# Side-chain replacements in an antibody Fv directed at Arabidopsis La protein 2

The target is the HTH La-type RNA-binding domain of La protein 2 from Arabidopsis thaliana: SSFNEETAKKLLTQVEFYFSDSNLPTDGFLNREVTKSKDGLVSLPLVCSFSRMRNLLGLGNINREDIPPRIVEEVANLLRTSDFLKVSNNGQRIGRGTKLSKPE

The starting binder is an antibody Fv: VH: QVQLVQSGAEVKKPGASVKVSCKAFGYTILISKLHWVRQAPGQGLEWVGWIYPQDNEKNYAQKFQGRVTMTRDTSISTAYMELSRLRSDDTAVYYCARGIFSTDSLSIWGQGTMVTVSS VL: DIQMTQSPSSVSASVGDRVTIACRASESIGLKLNWYQQRPGKAPQLLIYAADIKESGVPSRFSGSGSGTDFTLTINSLQPEDFATYYCQQVYDKHMTFGGGTKLEIK

Predicted complex (target, then binder):
């Protein structure tokens, strides 16, 4: 990947956390996006536009539609290394590969 | 239910510091962003900053850089905001609020802590 | 920092009226806009996030709209409990900012 090792680990950990049993039940916006989707995958550009993700990617103030396509592709390739996450074939959508566990 | 309970009112002199606490109930680990927002009497809301307790990342409004420090103690599910070199215009109610990662919306608010700065 | 301008600063209206509150950002913020209600003496409460999505439990008479720089909060069929101050908040910039507030008074 084009990310250095430390950044790659932070990005992977962050996205895994977003879709984890610890976060997804309490994040109403993300949960709504997951529930609206037939396969539970949501826009990766959308996820890249979250404030924490923009910080890690060095993007500054930017909306999902303006995220550079190369950045989305690089993040998708990194996320494909996850045992927990599922990335769509074209790299444009992201989610968890397993059903959400019972909420706490 | 998730609840945020803040420390009690403070009266301080100009030049002093104040440290306000915010304790989370309803979960064992402070796993969301915690924002601080203040409101001077009769005035609007002003964002102070946030802390992400999991990795201790912080983000402060420019106005407060160098005067505010946000910390946490995850073992007791408590966050802190310390404001130094107090001035009379720092008199306000200070709120903590739980932020949602995707939207930074402030879904749960503490009851507020009145900080009065007077000579 | 991104400046958020709310208008009007106050409004008087009767029960049953339709009220609209505007919020304008100094630059495009996409859909990264939240709305809060604050009743006298209480902490603010989240009403709307992502410009037009209602928080759980928010009555159907509240709605949000807009994108980019211009946003609106609408209250249809105003009720006595809606007497409060309303704030918009942009969360696009890393330094988040609130609008100045709109105080809604019931005639």
């Amino acid at each position: 990947s084009s990310f250095n090792e430390e950044t790659a680990k932070k990005l992977l950990t962050q996205v895994e956390f977003y879709f984890s049993d610890s976060n997804l039940p309490t994040d109403g916006f993300l949960n709504r996006e997951v529930t609206k989707s037939k396969d539970g995958l949501v826009s990766l550009p959308l996820v890249c536009s979250f404030s924490r993700m923009r910080n890690l990617l060095g993007l500054g103030n930017i909306n999902r539609e303006d995220i550079p396509p190369r950045i989305v592709e690089e993040v998708a390739n990194l996320l494909r290394t996850s045992d927990f996450l599922k990335v769509s074939n074209n790299g444009q959508r992201i989610g968890r590969g397993t059903k959400l566990s019972k909420p706490e | 239910q998730v609840q945020l309970v803040q420390s009690g009112a403070e009266v301080k002199k100009p030049g002093a510091s104040v440290k306000v606490s915010c304790k989370a109930f309803g979960y064992t680990i402070l796993i969301s962003k915690l924002h601080w927002v203040r409101q001077a009497p009769g005035q609007g809301l002003e964002w102070v900053g946030w802390i992400y307790p999991q990795d201790n990342e912080k983000n402060y409004a420019q106005k407060f850089q160098g005067r505010v420090t946000m910390t946490r103690d995850t073992s007791i599910s408590t966050a802190y905001m310390e404001l130094s070199r107090l001035r009379s215009d720092d008199t306000a109610v200070y709120y903590c609020a739980r932020g949602i990662f995707s939207t930074d919306s402030l879904s749960i608010w503490g009851q507020g802590t009145m900080v009065t700065v007077s000579s | 920092d991104i400046q958020m301008t709310q208008s009007p600063s106050s409004v008087s209206a009767s029960v049953g009226d339709r009220v609209t509150i505007a919020c304008r950002a100094s630059e495009s913020i996409g859909l990264k806009l939240n709305w809060y209600q604050q009743r006298p003496g209480k902490a603010p409460q989240l009403l709307i996030y992502a410009a037009d999505i209602k928080e759980s439990g928010v009555p159907s008479r509240f709605s949000g709209s807009g994108s980019g720089t211009d946003f609106t909060l609408t209250i249809n069929s105003l009720q006595p409990e809606d007497f409060a101050t309303y704030y918009c908040q942009q969360v696009y910039d890393k330094h988040m900012t609130f609008g100045g507030g709109t105080k809604l008074e019931i005639k």

Binder residues are labelled heavy or light, and numbering is sequential along each chain rather than by an antibody scheme. All structures and changes in binding come from computation, not from measurement.

The site is largely helical. Heavy CDR-H3 lies against target F17, Y18, D27, F29, F50 and S51, with CDR-H1 also reaching target F17 and acidic residues of CDR-H2 pairing with target R52. The light chain covers target F29 and R32 through CDR-L2, and the target loop N61–N63 through CDR-L3. Each round modifies the incumbent, the best design so far.

## CDR-H3 and the surface around target D27

Round 1 tests heavy R98T, removing an arginine that hydrogen-bonds to target T26. The replacement is predicted to leave the binder about as potent as the incumbent, which is retained. The threonine makes no lasting contact, but heavy Y27 now bonds to target T26 and rests against target S22 and T26, which may compensate.

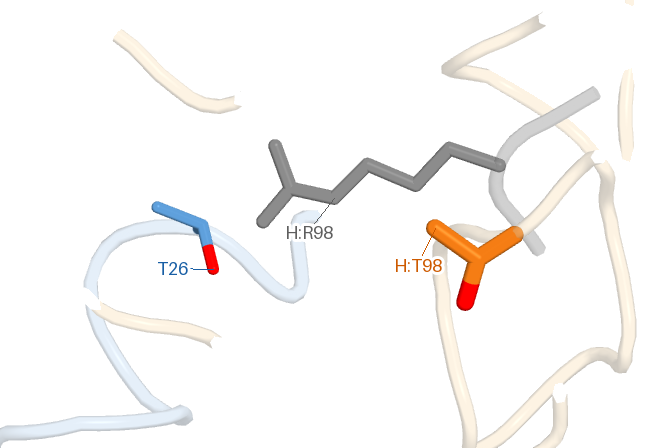
Heavy R98T is shown beside target T26, with the old side chain gray, the new one orange and the target blue. Here and below, any dashes link polar atoms that lie close in one sampled model; the text counts only contacts that most of the models share.

In round 2, heavy I100Y replaces an isoleucine lying against target D27. The prediction is a far worse binder, and the isoleucine stays. The tyrosine only grazes target T26, D27 and G28, while heavy R98 loses its hydrogen bond. The large ring probably cannot settle where the compact, branched side chain does.

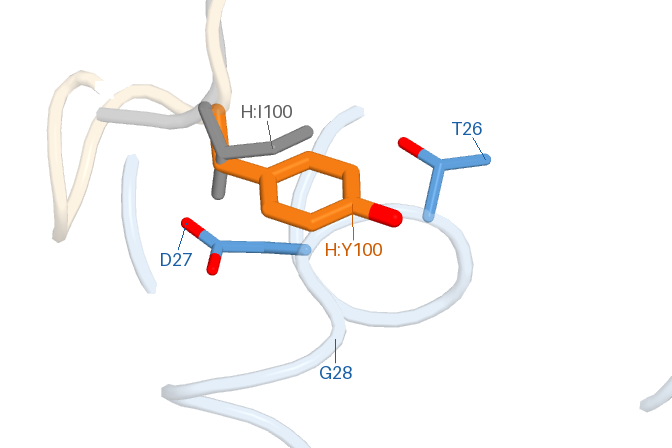
Heavy I100Y is shown with target T26, D27 and G28.

Round 3 makes heavy S102K. The serine hydrogen-bonds to target D27 through both backbone and side chain, and sits against target F29 and F50. Introducing lysine is expected to lower binding sharply, so the incumbent stands. No reliable bound arrangement emerges, but the serine's surroundings suggest a tight niche suited to a small hydroxyl side chain.

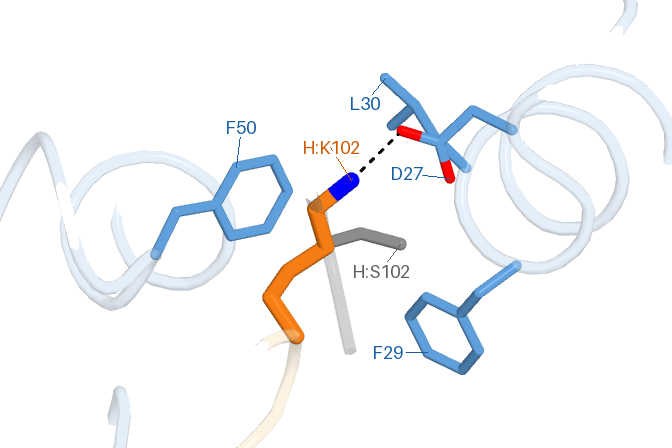
Heavy S102K is shown among target D27, F29, L30 and F50.

## The light-chain face

Round 4 tests light Y92W. The tyrosine lies along target N61, I62 and N63, bonding to the backbone of target N61 and, through its own backbone, to target R54. Versus the incumbent, the variant is predicted to be the stronger binder, and it is carried forward. Tryptophan covers the same three loop residues without those hydrogen bonds, and light K32 loses its bond to target S49. The broader ring may gain more from covering the loop than the polar contacts supplied.

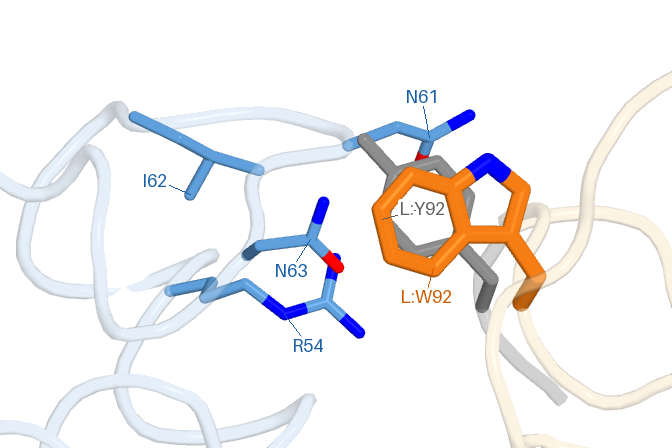
Light Y92W is shown with target R54, N61, I62 and N63.

In round 5, light I53M alters a residue touching target F29 and R32. Modelling suggests that this renders the binder slightly less potent, and the variant is set aside. Methionine keeps only the contact with target R32. New polar contacts appear elsewhere, including a salt bridge from heavy D55 to target K10, so the contacts do not clearly explain the small decline.

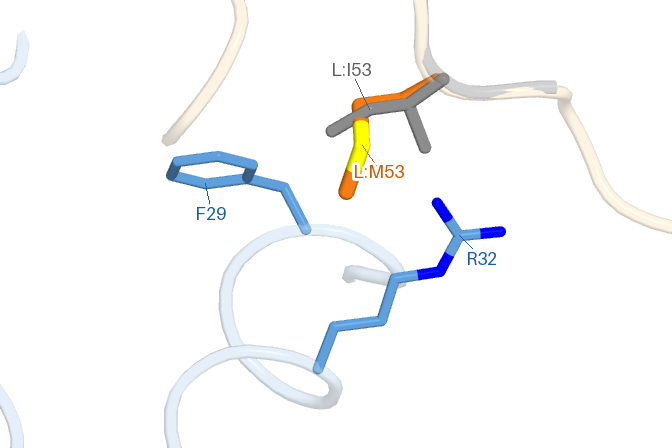
Light I53M is shown beside target F29 and R32.

Round 6 makes light Y49F, removing the hydroxyl from a framework tyrosine that rests on target F29. The computed result is a worse binder, and the tyrosine stays. The ring still meets target F29, but light I53 leaves target R32 and two heavy-chain contacts lapse. The hydroxyl may help position this face indirectly.

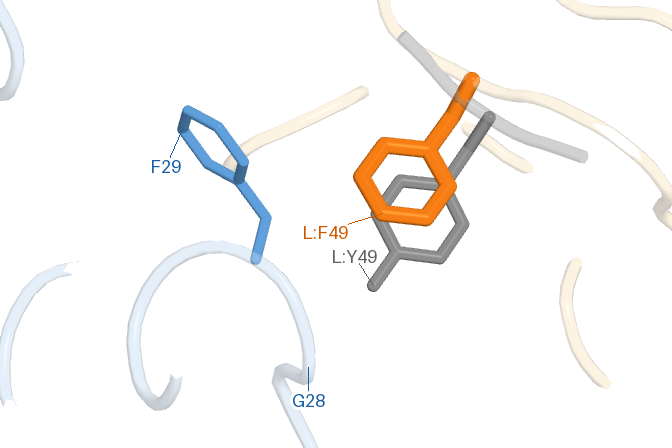
Light Y49F is shown with target G28 and F29.

## Around target F17, R52 and N61

Round 7 combines heavy I31F/light K32R. The isoleucine touches target F17, and the lysine sits near the similarly charged target R54. Introducing the pair is predicted to lower binding, and neither is adopted. Heavy F31 spans target T13 and F17, while light R32 bonds to the backbone of target I62 but remains close to target R54. The charge mismatch thus persists, although the decline cannot be assigned to either replacement.

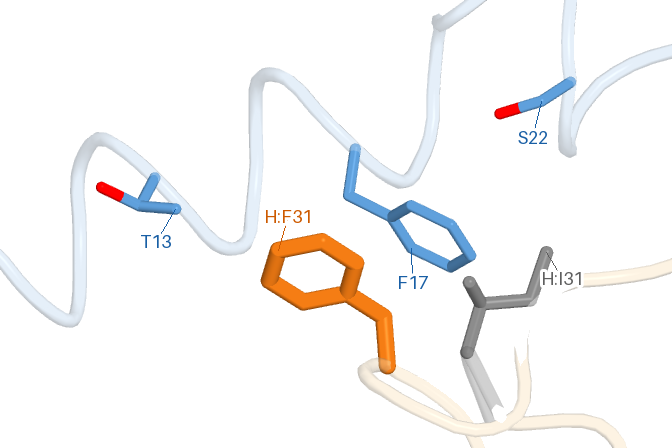
Heavy I31F is shown with target T13, F17 and S22.

Round 8 tests heavy Y52F/heavy F101P/light I53M. Beforehand, heavy Y52 touches target R52, heavy F101 touches target F17, Y18 and R52, and light I53 touches target F29 and R32. Versus the incumbent, this variant is modelled as the stronger binder, and all three replacements are kept. Heavy F52 stays on target R52, heavy P101 fits against target Y18 and N23, light M53 retains target R32, and heavy D55 gains a salt bridge to target K10. Because light I53M alone was slightly unfavorable, the benefit probably involves the heavy replacements. Proline may stiffen CDR-H3 in a suitable shape, but its effect is not isolated.

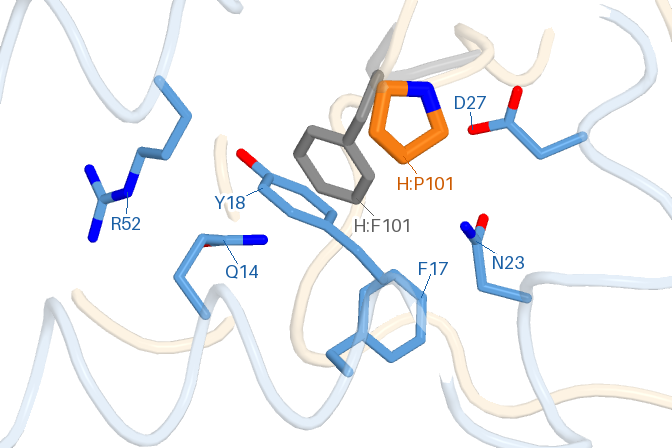
Heavy F101P is shown among target F17, Y18, N23 and R52.

In round 9, heavy S32H enlarges a residue with no persistent target contact. This is predicted to render the binder slightly more potent, and the variant becomes the incumbent. Histidine reaches target F17, and light M53 now meets target F29 as well. A little extra cover over these two aromatic rings could account for the modest gain.

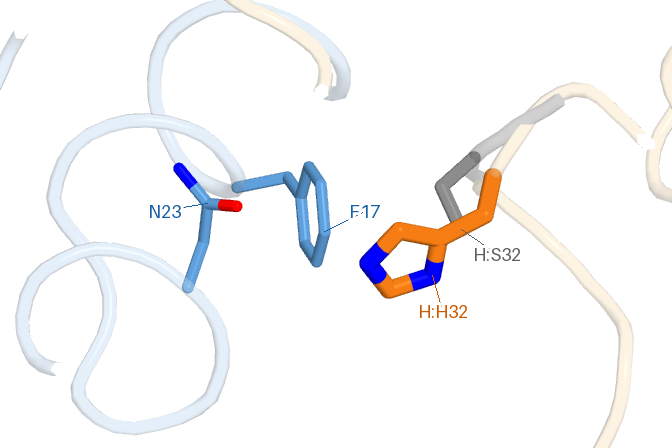
Heavy S32H is shown beside target F17 and N23.

Round 10 makes heavy F52K, replacing the ring that lies against target R52. The prediction is a worse binder, so phenylalanine remains. Lysine still touches target R52 but sets one positive charge beside another, and heavy D55 loses its salt bridge to target K10. Repulsion from this basic patch is the likely cause.

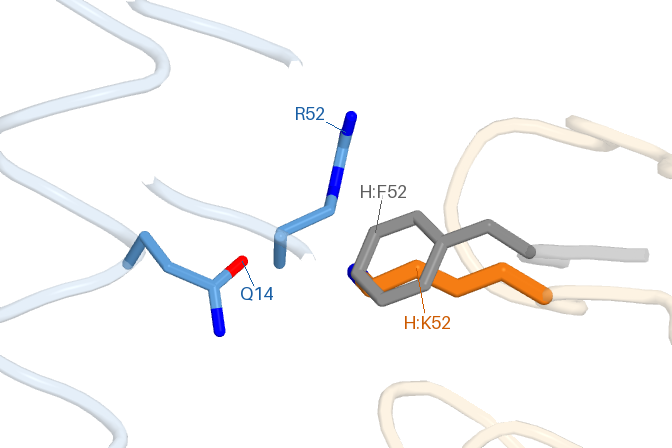
Heavy F52K is shown with target Q14 and R52.

Round 11 combines heavy F52Q/heavy S102F/light D93S. The old residues respectively touch target R52, occupy the niche at target D27, F29 and F50, and hydrogen-bond to target N61. Introducing all three is expected to lower binding greatly, and the set is discarded. The modelled complex is too uncertain for contacts to be read. Crowding at heavy 102 would agree with round 3, though the other replacements may contribute.

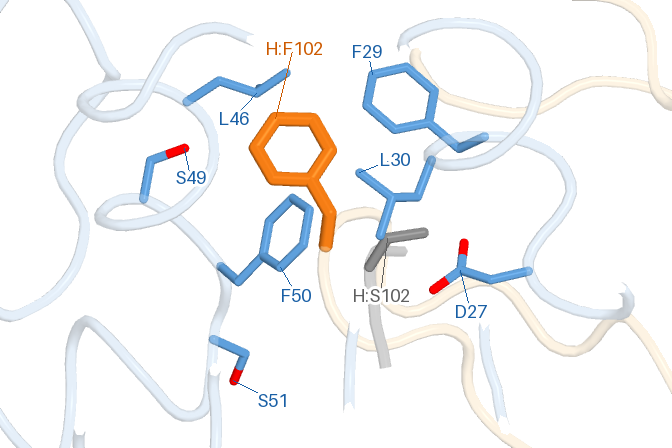
Heavy S102F is shown among target D27, F29, L30, F50 and S51.

Round 12 tests light D93L, again removing the aspartate that bonds to target N61. Versus the incumbent, the variant is predicted to be the weaker binder and is dropped. Leucine touches target N61, but its side chain cannot hydrogen-bond, and heavy-chain contacts with target F17 and N23 also lapse. The asparagine amide appears to prefer a polar partner here.

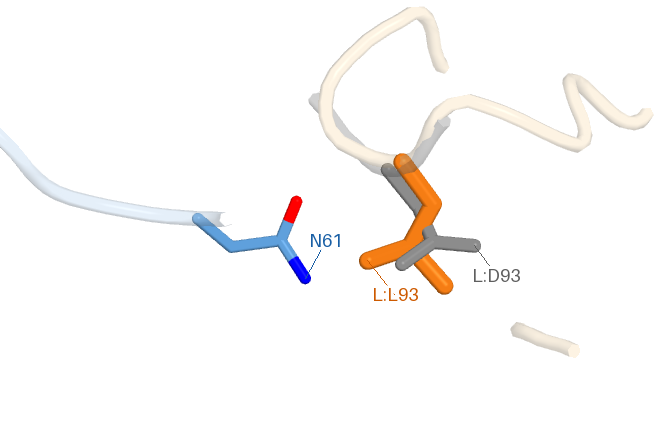
Light D93L is shown beside target N61.

In round 13, heavy F52V shrinks the side chain resting on target R52. The binder is computed to remain about equally potent, and the incumbent is unchanged. Valine still meets target R52, now joined by heavy K33, although heavy D55 loses its salt bridge to target K10. An aromatic ring therefore seems dispensable, and the decline with lysine more likely reflects charge than the loss of that same bridge.

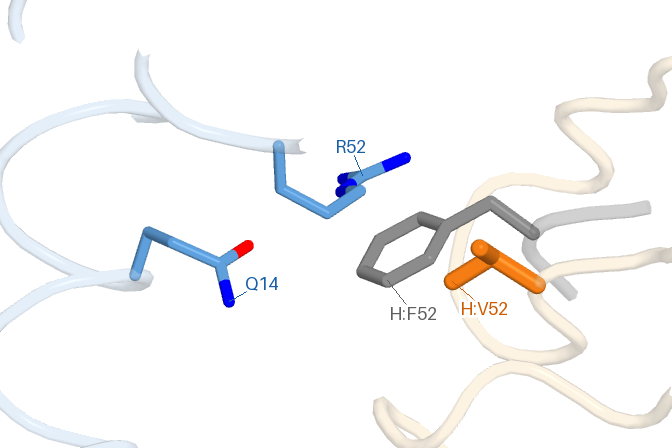
Heavy F52V is shown with target Q14 and R52.

## CDR-H1 and the neighboring heavy loops

Round 14 makes heavy I29F/I31F. Heavy I29 has no stable target contact, whereas heavy I31 touches target F17. The prediction is a better binder, and both replacements are carried forward. Heavy F31 covers target T13 and F17, and heavy T28 takes over from heavy H32 against target F17. Heavy F29 makes no steady contact but might reshape the loop from within. Neither replacement is tested alone, so the gain belongs to the pair.

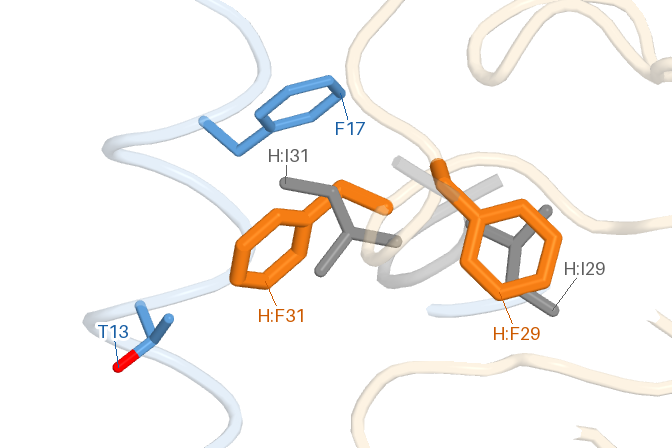
Heavy I29F/I31F is shown with target T13 and F17.

Round 15 tests heavy F31K, exchanging the ring on target T13 and F17 for a flexible, charged chain. Introducing it is predicted to leave binding essentially intact, and the incumbent stands. Lysine keeps the contact with target F17 and forms a salt bridge to target E104, while heavy H32 returns to target F17. These gains may offset the lost contact with target T13.

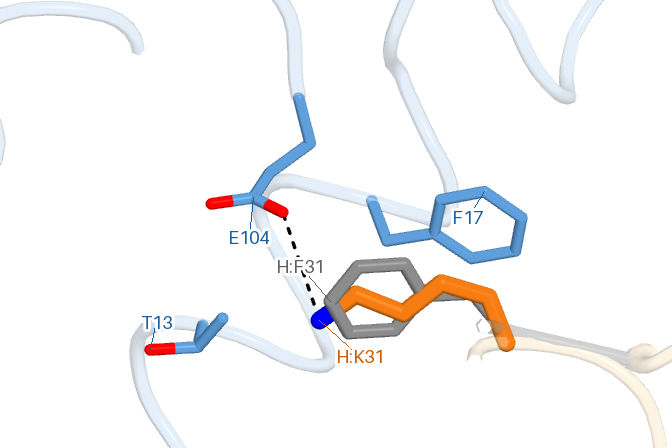
Heavy F31K is shown with target T13, F17 and E104.

In round 16, heavy Q54K alters a residue that only brushes target R52. Versus the incumbent, the variant is modelled as a roughly equal binder and is not adopted. The lysine has no persistent target contact, which probably explains why a positive charge is tolerated here but not at heavy 52.

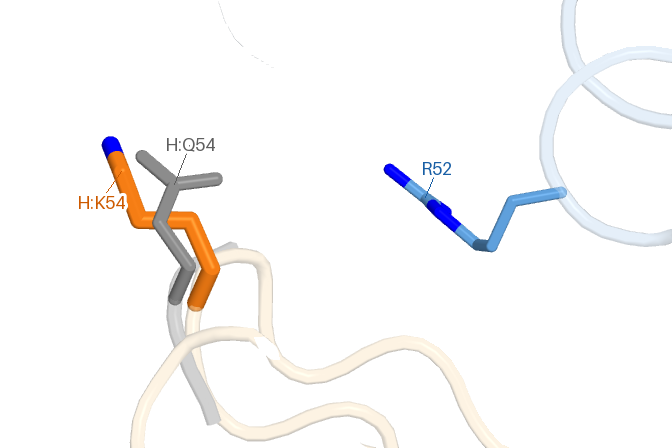
Heavy Q54K is shown beside target R52.

Round 17 makes heavy P101R, replacing the proline seated against target Y18 and N23. This is predicted to render the binder far less potent, and proline stays. No dependable bound structure is obtained. Arginine may be hard to accommodate because it frees the backbone and brings a long, positive side chain near target R52.

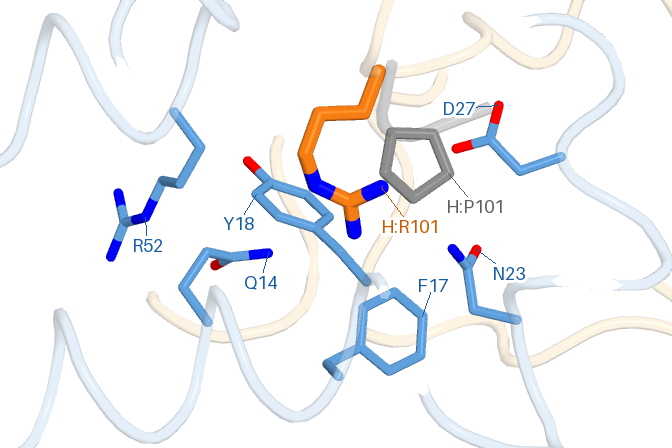
Heavy P101R is shown among target F17, Y18, N23, D27 and R52.

Round 18 tests heavy I100K at the isoleucine that lies on target D27. The computed result is a worse binder, and the incumbent is kept. Despite the opposite charges, lysine forms no salt bridge with target D27 and merely skims target T26 and G28. Heavy S102 also loses its backbone bond to target D27. As with tyrosine, the loss of a close fit seems to unsettle the loop.

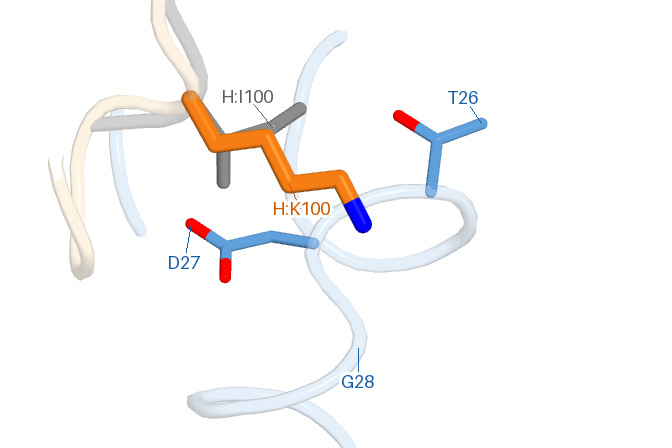
Heavy I100K is shown with target T26, D27 and G28.

In round 19, heavy F31M replaces the phenylalanine covering target T13 and F17. Introducing methionine is expected to leave binding about the same, so phenylalanine remains. Methionine lies against target Q14 and F17, and heavy H32 again reaches target F17. Together with the lysine result, this suggests that several long side chains can cover that ring adequately.

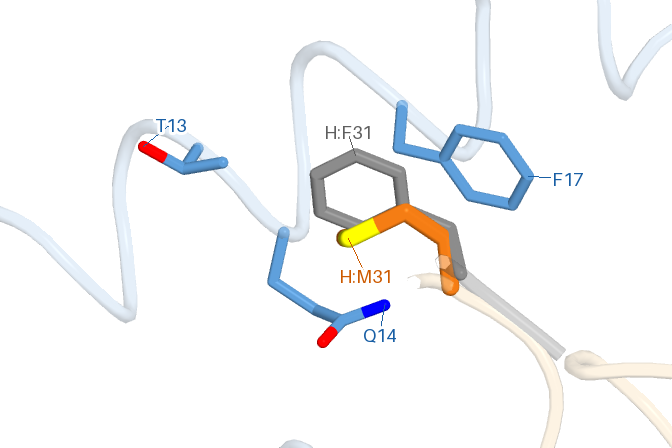
Heavy F31M is shown with target T13, Q14 and F17.

## The interface as a whole

The best design is the incumbent from round 14, which carries heavy I29F/I31F/S32H/Y52F/F101P and light I53M/Y92W. It is predicted to bind far better than the starting Fv, and its interface is modelled with confidence.

Its sequence is: VH: QVQLVQSGAEVKKPGASVKVSCKAFGYTFLFHKLHWVRQAPGQGLEWVGWIFPQDNEKNYAQKFQGRVTMTRDTSISTAYMELSRLRSDDTAVYYCARGIPSTDSLSIWGQGTMVTVSS VL: DIQMTQSPSSVSASVGDRVTIACRASESIGLKLNWYQQRPGKAPQLLIYAADMKESGVPSRFSGSGSGTDFTLTINSLQPEDFATYYCQQVWDKHMTFGGGTKLEIK

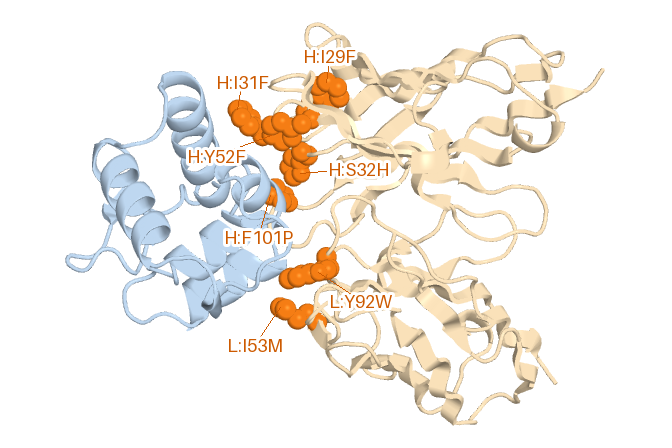
The whole final complex is shown with the target pale blue, the binder pale orange and the side chains that differ from the start as orange spheres.

The predictions favor a closely fitted CDR-H3: a compact, branched isoleucine at heavy 100 against target D27, proline at heavy 101 against target Y18 and N23, and serine at heavy 102 bonding to target D27 beside target F29 and F50. Around target R52 they favor an uncharged residue at heavy 52, either phenylalanine or valine. The salt bridges from heavy D55 and E57 to target R52 appear in both the starting and best designs, as do the bonds from heavy K33 and D104 to target S51, though these positions are never varied.

At the flanks, the predictions favor covering target F17 with CDR-H1, where phenylalanine, methionine and lysine serve similarly at heavy 31 in the presence of heavy F29. The light chain does best with tryptophan at 92 across target N61–N63, a hydrogen-bonding aspartate at 93, and tyrosine at 49 on target F29. They disfavor long, positive side chains at heavy 100–102, a bulky ring at heavy 100 and probably at heavy 102, positive charge at heavy 52, and removal of the polar groups at light 49 and 93.